User: What surface does this nanobody cover on its target, an archaeal SCP2 domain-containing protein?

Target sequence: MKNLNMGFFGLYLLMSGREAYQQAVRIVEAVKSRADLLKKLEGWERVFQFKPSDADPFYIEVSAGSMKIVEGLHPTPTSTIEASQQDLVSVMKGELDAVKAFFSGRLKVKGNIFATQELNDLLSSTFK

Starting nanobody: EVQLLESGGGLVQPGGSLRLSCAASGFTISDNILSWVRQAPGKGPEWVSGIIGSTGSTYYADSVKGRFTISRDNSKNTLYLQMNSLRAEDTAVYYCAKLRDDPGKYNRFDYRGQGTLVTVSS

Modelled complex:
């Protein structure tokens, strides 16, 4: 019963264009709760712009050993990641491999692809 | 000048095997990200397999996982695709591609060769 209610709420977020953003919030919080992952952020000065093809954009900003999420567009992102909201949610839940999605064209990247790979490695450490 | 030359295609019966080669020049495969892509008659391009040259990490489409193996020989600057347990659905022209990183554009795989035809038929 409660899982059905959470399922409807999740569908509502997807239909309203906010589920990818909310998953990104959850992952950022997971990184911030792990001292070992926060240590890996030392020296990062990077902005990862997300542009869901069917939802509003947001970006993850990493600077001064911290990580935050901001709605909207950044003027000078390190890289830009474009995919459907559903594919972004699936990647962020560990259900779709980001590198396979990139190879297959489901996830498109502009800018620094190696920095994007480092972000993927960091975020995927939260999946288990 | 970047060049990619595919070879090793041919006619094979279902269940058979082929090994494709992609001779690369103008760049070093160990410094690059490379793919095999196929195009069946009347269909759009379909990604098959990829390799990250710097780490050697390999990736496969679900339709070929367990049957195909991507590999490379850095001394020959050559990429390979070992195809086992071939099926009629694997019939296509196979291309190798190098990741292209143009300023201001999304990264994309560049298909420069003529490809090599694989026909799986009884």

Model: It covers a helical patch around target F102, F103 and I113, along with neighbouring strand residues E82 and K108 to K110. Numbering is sequential along each chain and follows no antibody scheme. Every structure and outcome here is computed, not measured.

User: In what direction, if any, do Y59F in CDR2 and L99M in CDR3 move binding?

Model: Sharply downward, by prediction. In the starting design, binder Y59 rests against target V99, K100 and F103, and binder L99 against target F102 and I113. The mutant has no reliable pose, so the effects of losing a hydroxyl and introducing a flexible methionine cannot be separated.

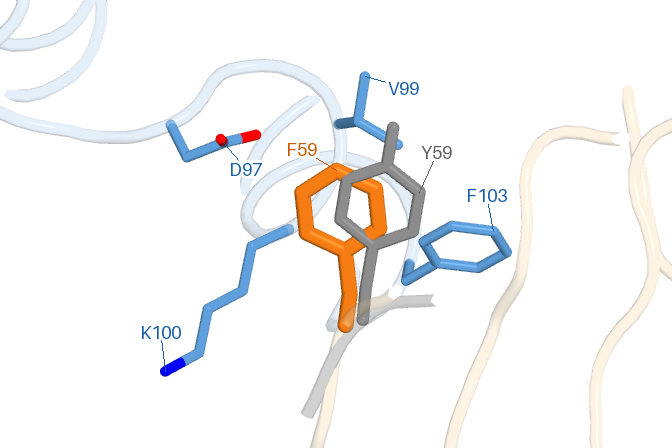
Y59F beside target D97, V99, K100 and F103, with the old side chain gray, the new one orange and target residues blue. Only one of the repeated predictions is pictured each time, with dashes for its possible hydrogen bonds; the text counts only contacts that most of the models share.

User: True or false: G50W with Y59H, both in CDR2, boosts affinity.

Model: False; predicted affinity goes down. Binder G50 only grazes target F103, and the mutant cannot be placed with confidence. Tryptophan may crowd that spot, or histidine may cover less of the helix than tyrosine does.

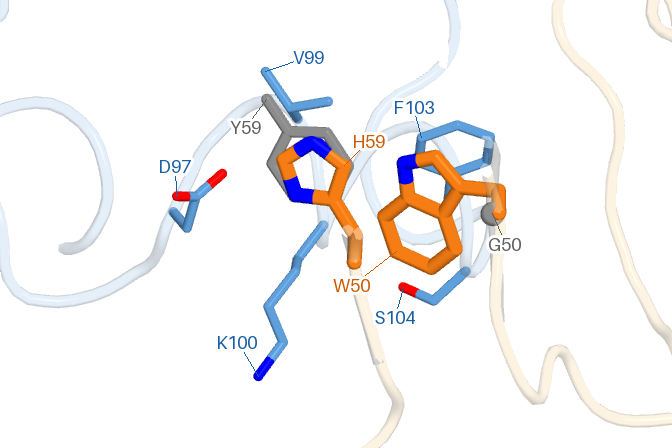
G50W and Y59H, overlaid on the earlier pose, near target V99, K100 and F103.

User: Is L34I in CDR1 with Y106Q in CDR3 deleterious?

Model: Yes, severely so in the prediction. Binder L34 is marginal to target F103, whereas binder Y106 lies across target E82, K108, V109 and K110. Losing that ring is a plausible cause, though the edits come together and the new pose is uncertain.

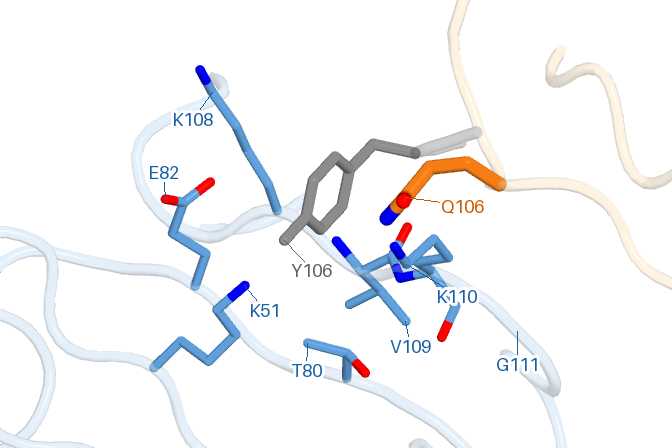
Y106Q, overlaid on the earlier pose, near target E82, K108, V109 and K110.

User: Is K105E in CDR3 harmful or helpful?

Model: Helpful, as modelled, and this mutant becomes the running best. The old lysine brushes target K110; the glutamate brushes target K110 and G111. Binder N107 also gains hydrogen bonds to the backbone of target V109 and G111. No salt bridge appears, but replacing a positive charge near a target lysine may let the loop settle.

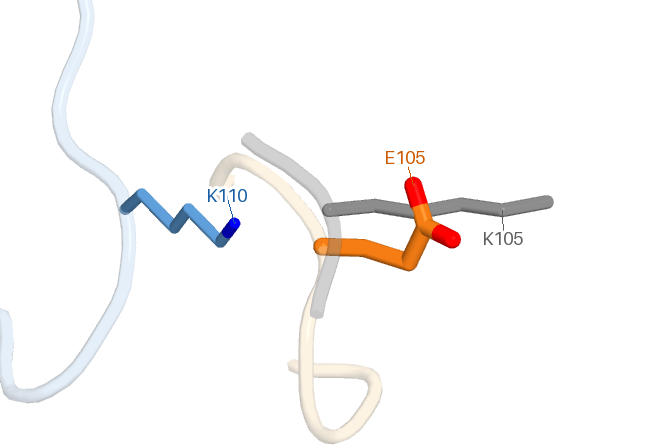
K105E beside target K110.

User: Does L34I with Y106N favour binding or disfavour it?

Model: It strongly disfavours predicted binding. In the running best, binder Y106 hydrogen-bonds to target E82 and lies along target K108 to K110, while asparagine scarcely reaches target V109 and K110. Binder position 34 stays peripheral, and binder S35 loses its packing against target F103. The shorter side chain at 106 seems the likelier culprit.

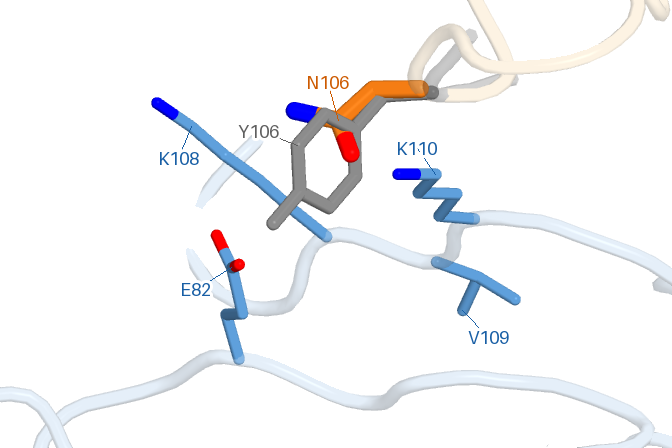
Y106N beside target E82, K108, V109 and K110.

User: Which way does Y106V alone move binding?

Model: Steeply downward in the prediction, and no dependable pose emerges. This isolates the tyrosine. Valine is hydrophobic, but it presumably cannot replace a broad ring against the target's lysine side chains, and it has no hydroxyl for target E82.

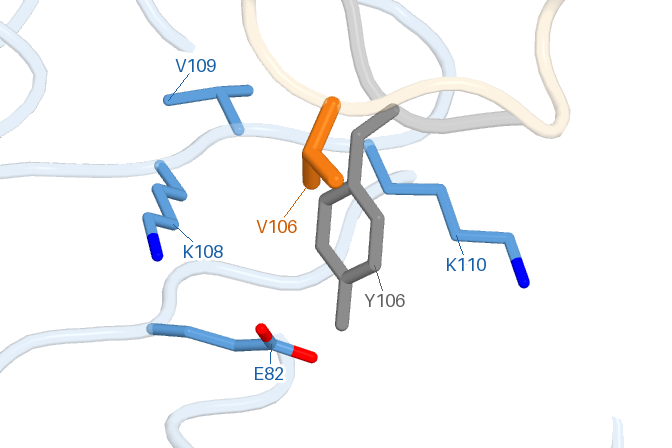
Y106V beside target E82, K108, V109 and K110.

User: True or false: D31L with I33Y, both in CDR1, raises affinity.

Model: True, predicted affinity goes up, and both edits join K105E in the running best. Binder I33 packs only against target F103, whereas tyrosine also reaches target F102 and I113 and hydrogen-bonds to target Q117. Binder L31 skims target F114, where aspartate has no lasting contact, and binder Y59 picks up target D97. The contacts suggest the tyrosine contributes more, but neither edit is tested alone.

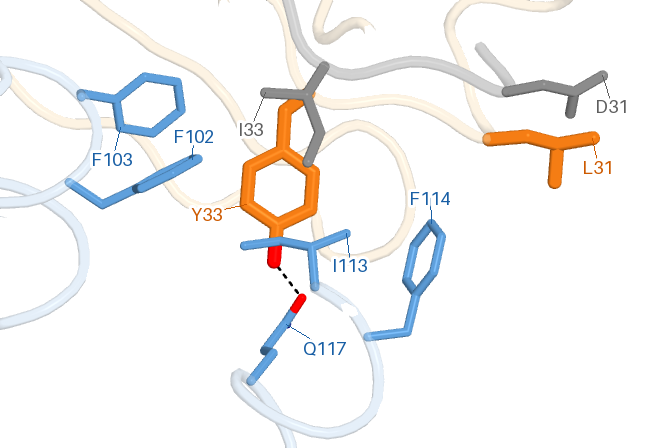
D31L and I33Y beside target F102, F103, I113, F114 and Q117.

User: Is E105G with Y106A deleterious?

Model: Yes, the computed loss is large, and the mutant's placement is unresolved. Alanine removes the ring and hydroxyl that engage the target's strands. Glycine removes the negative charge near target K110 and may also loosen the loop.

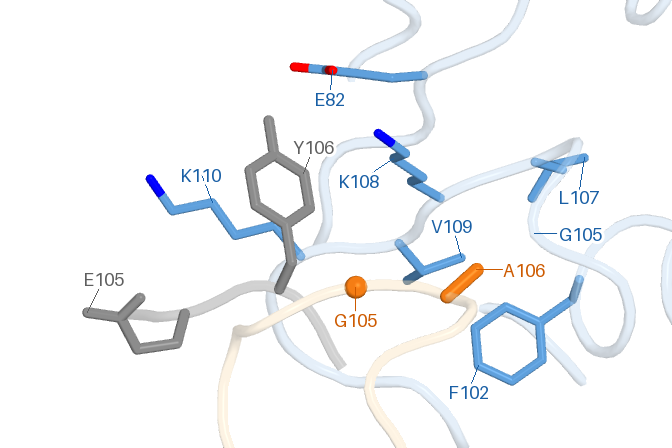
E105G and Y106A, overlaid on the earlier pose, near target E82, K108, V109 and K110.

User: Does D102N in CDR3 harm or help?

Model: Neither, by prediction, so the running best keeps D102. Neither side chain makes a steady contact with the target, which probably explains why removing the charge matters little.

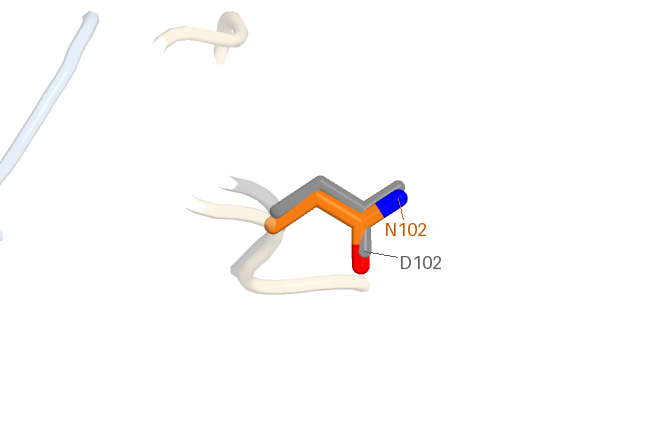
D102N, with no target residue close enough to draw.

User: Does G50Y in CDR2 with G104D in CDR3 favour binding or disfavour it?

Model: It is predicted to disfavour it heavily. Binder G50 and G104 lightly touch target F103 and K110, respectively, and the mutant has no trustworthy pose. As with tryptophan, a ring at 50 may not fit, or CDR3 may need glycine's flexibility at 104.

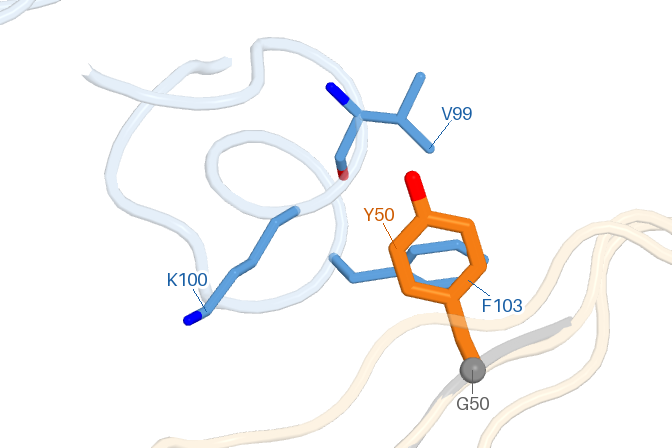
G50Y, overlaid on the earlier pose, near target V99, K100 and F103.

User: In what direction do I51Q in CDR2 and L99Y in CDR3 move binding?

Model: Far downward, as computed. Binder position 51 stays at the fringe of target F103, tyrosine at 99 meets target F102 and I113 just as leucine does, and binder N107 adds packing against target V109. These contacts do not explain the drop.

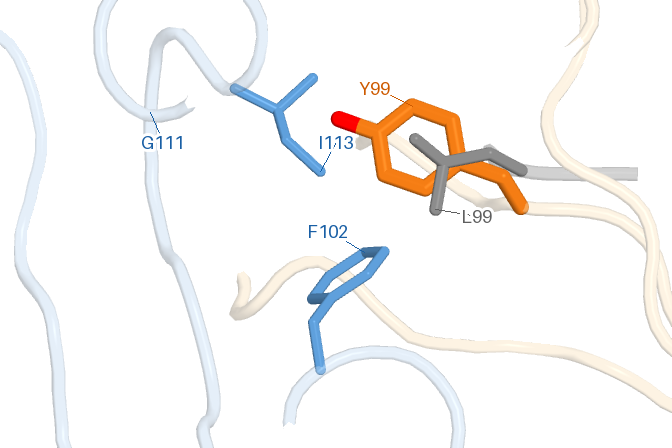
L99Y beside target F102, G111 and I113.

User: True or false: I52L in CDR2 with L99I boosts affinity.

Model: False; modelled affinity falls. Binder position 52 keeps target V99 and F103, but isoleucine at 99 loses target I113, and binder Y106 loses target V109. There are gains too: binder Y33 reaches target F114, binder N107 reaches target I113, and binder E105 forms a backbone hydrogen bond with target G111. Altered branching may fit less well, but these mixed changes leave the cause open.

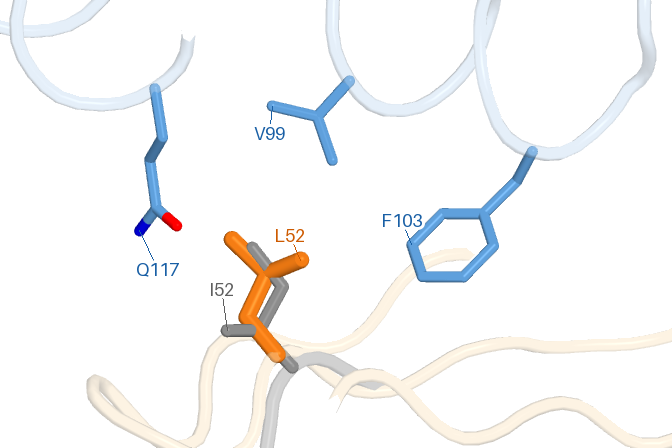
I52L beside target V99, F103 and Q117.

User: Is D101I with E105K, both in CDR3, deleterious?

Model: Yes, it is predicted to be. Binder position 101 trades a faint contact with target G111 for one with target I113, while position 105 stays near target K110 and G111. Restoring lysine undoes an earlier helpful edit, so repulsion is a reasonable guess, though D101I may contribute.

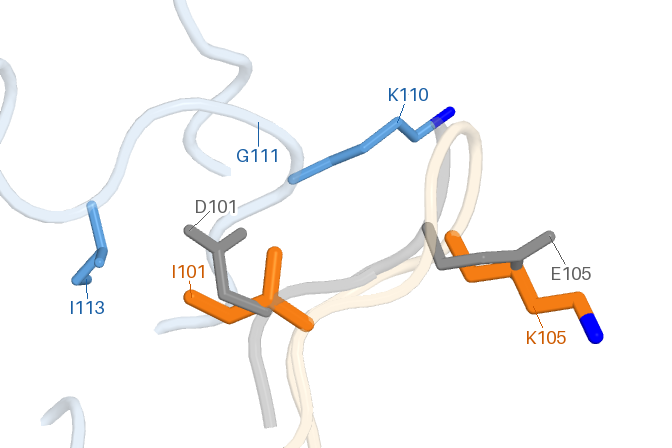
D101I and E105K beside target K110, G111 and I113.

User: Is D101N with D110E, both in CDR3, harmful or helpful?

Model: Helpful, according to the prediction, and both edits enter the running best. Binder N101 skims target I113 and F114 instead of G111, while binder position 110 has no steady contact before or after. Binder E105 gains a backbone hydrogen bond with target G111 and binder N107 meets target I113, though binder Y106 loses target V109. The same shifts occur in the I52L and L99I mutant, so they cannot by themselves explain the gain.

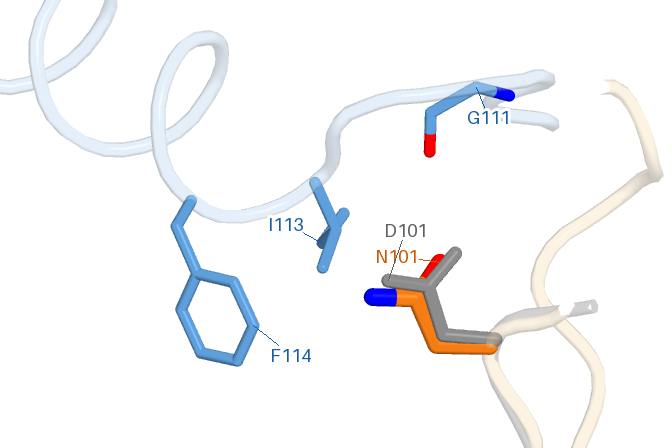
D101N beside target G111, I113 and F114.

User: Does N107Y in CDR3 favour binding or disfavour it?

Model: Neither, it seems from the prediction, so N107 stays. Tyrosine keeps the packing with target F102 and I113, the backbone pairing with target V109 and a hydrogen bond to target G111. It adds packing against target V109 and K110 but gives up asparagine's other bond to V109. Elsewhere, binder Y106 gains target T80 and V109, while binder I52, Y59 and L99 lose target V99, D97 and I113, respectively. The gains and losses may cancel.

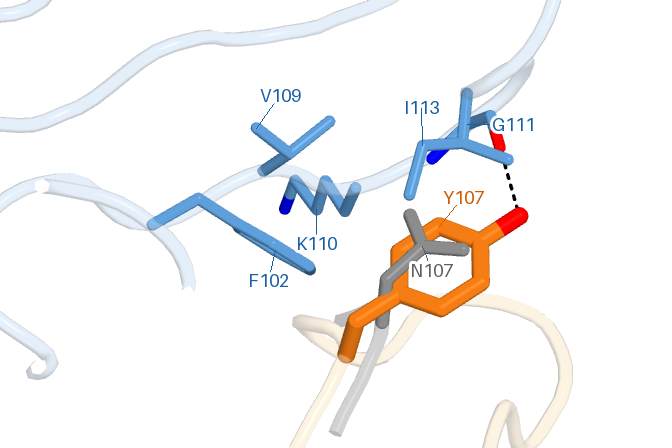
N107Y beside target F102, V109, K110, G111 and I113.

User: Which way do Y59H and Y106D move binding?

Model: A long way downward, as modelled. Histidine keeps target V99 and F103 but loses target D97 and K100. Aspartate gives up the tyrosine's contacts and puts a negative charge near target E82, which probably repels it. Binder Y60 also loses its backbone hydrogen bond to target K100, and binder N107 loses target I113, although binder I52 gains target Q117.

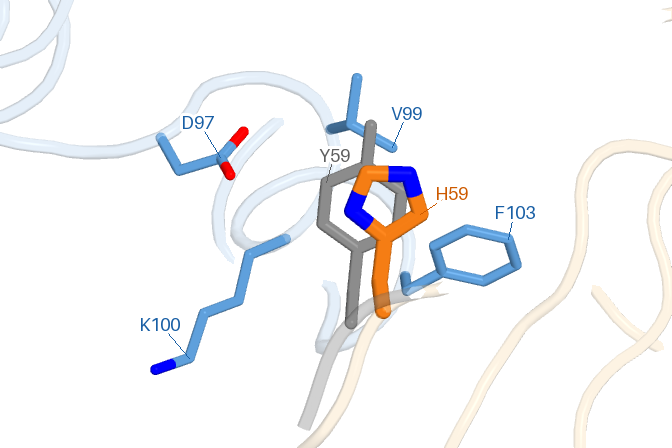
Y59H beside target D97, V99, K100 and F103.

User: Which design comes out best overall?

Model: The one carrying D31L, I33Y, D101N, K105E and D110E. It is predicted to bind far better than the start, with a confidently modelled interface.

Its sequence: EVQLLESGGGLVQPGGSLRLSCAASGFTISLNYLSWVRQAPGKGPEWVSGIIGSTGSTYYADSVKGRFTISRDNSKNTLYLQMNSLRAEDTAVYYCAKLRNDPGEYNRFEYRGQGTLVTVSS

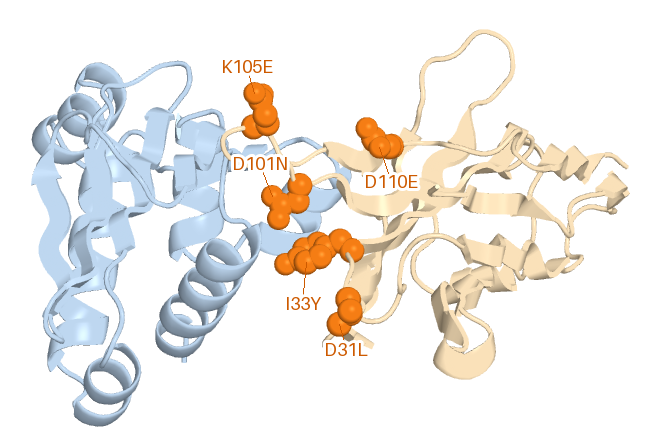
The whole final complex, with the target pale blue, the binder pale orange and side chains that differ from the start as orange spheres.

User: What does this target want from a binder?

Model: The predictions favour aromatic and aliphatic cover over the helical patch around target F102 and F103, supplied by binder Y33, W47, I52, Y59, L99 and F109. Polar contacts border it, with binder Y33 bonding to target Q117 and binder D62 forming a salt bridge with target K100.

Along the target's strands, they favour tyrosine at binder 106, glutamate over lysine at 105, and a residue at 107 that keeps the backbone pairing with target V109, as asparagine and tyrosine both do.

They argue against smaller or acidic replacements for binder Y106, since every mutant lacking it fares far worse. Bulky rings at binder 50 and replacements for binder Y59 or L99 also look best avoided, though that evidence comes only from paired edits.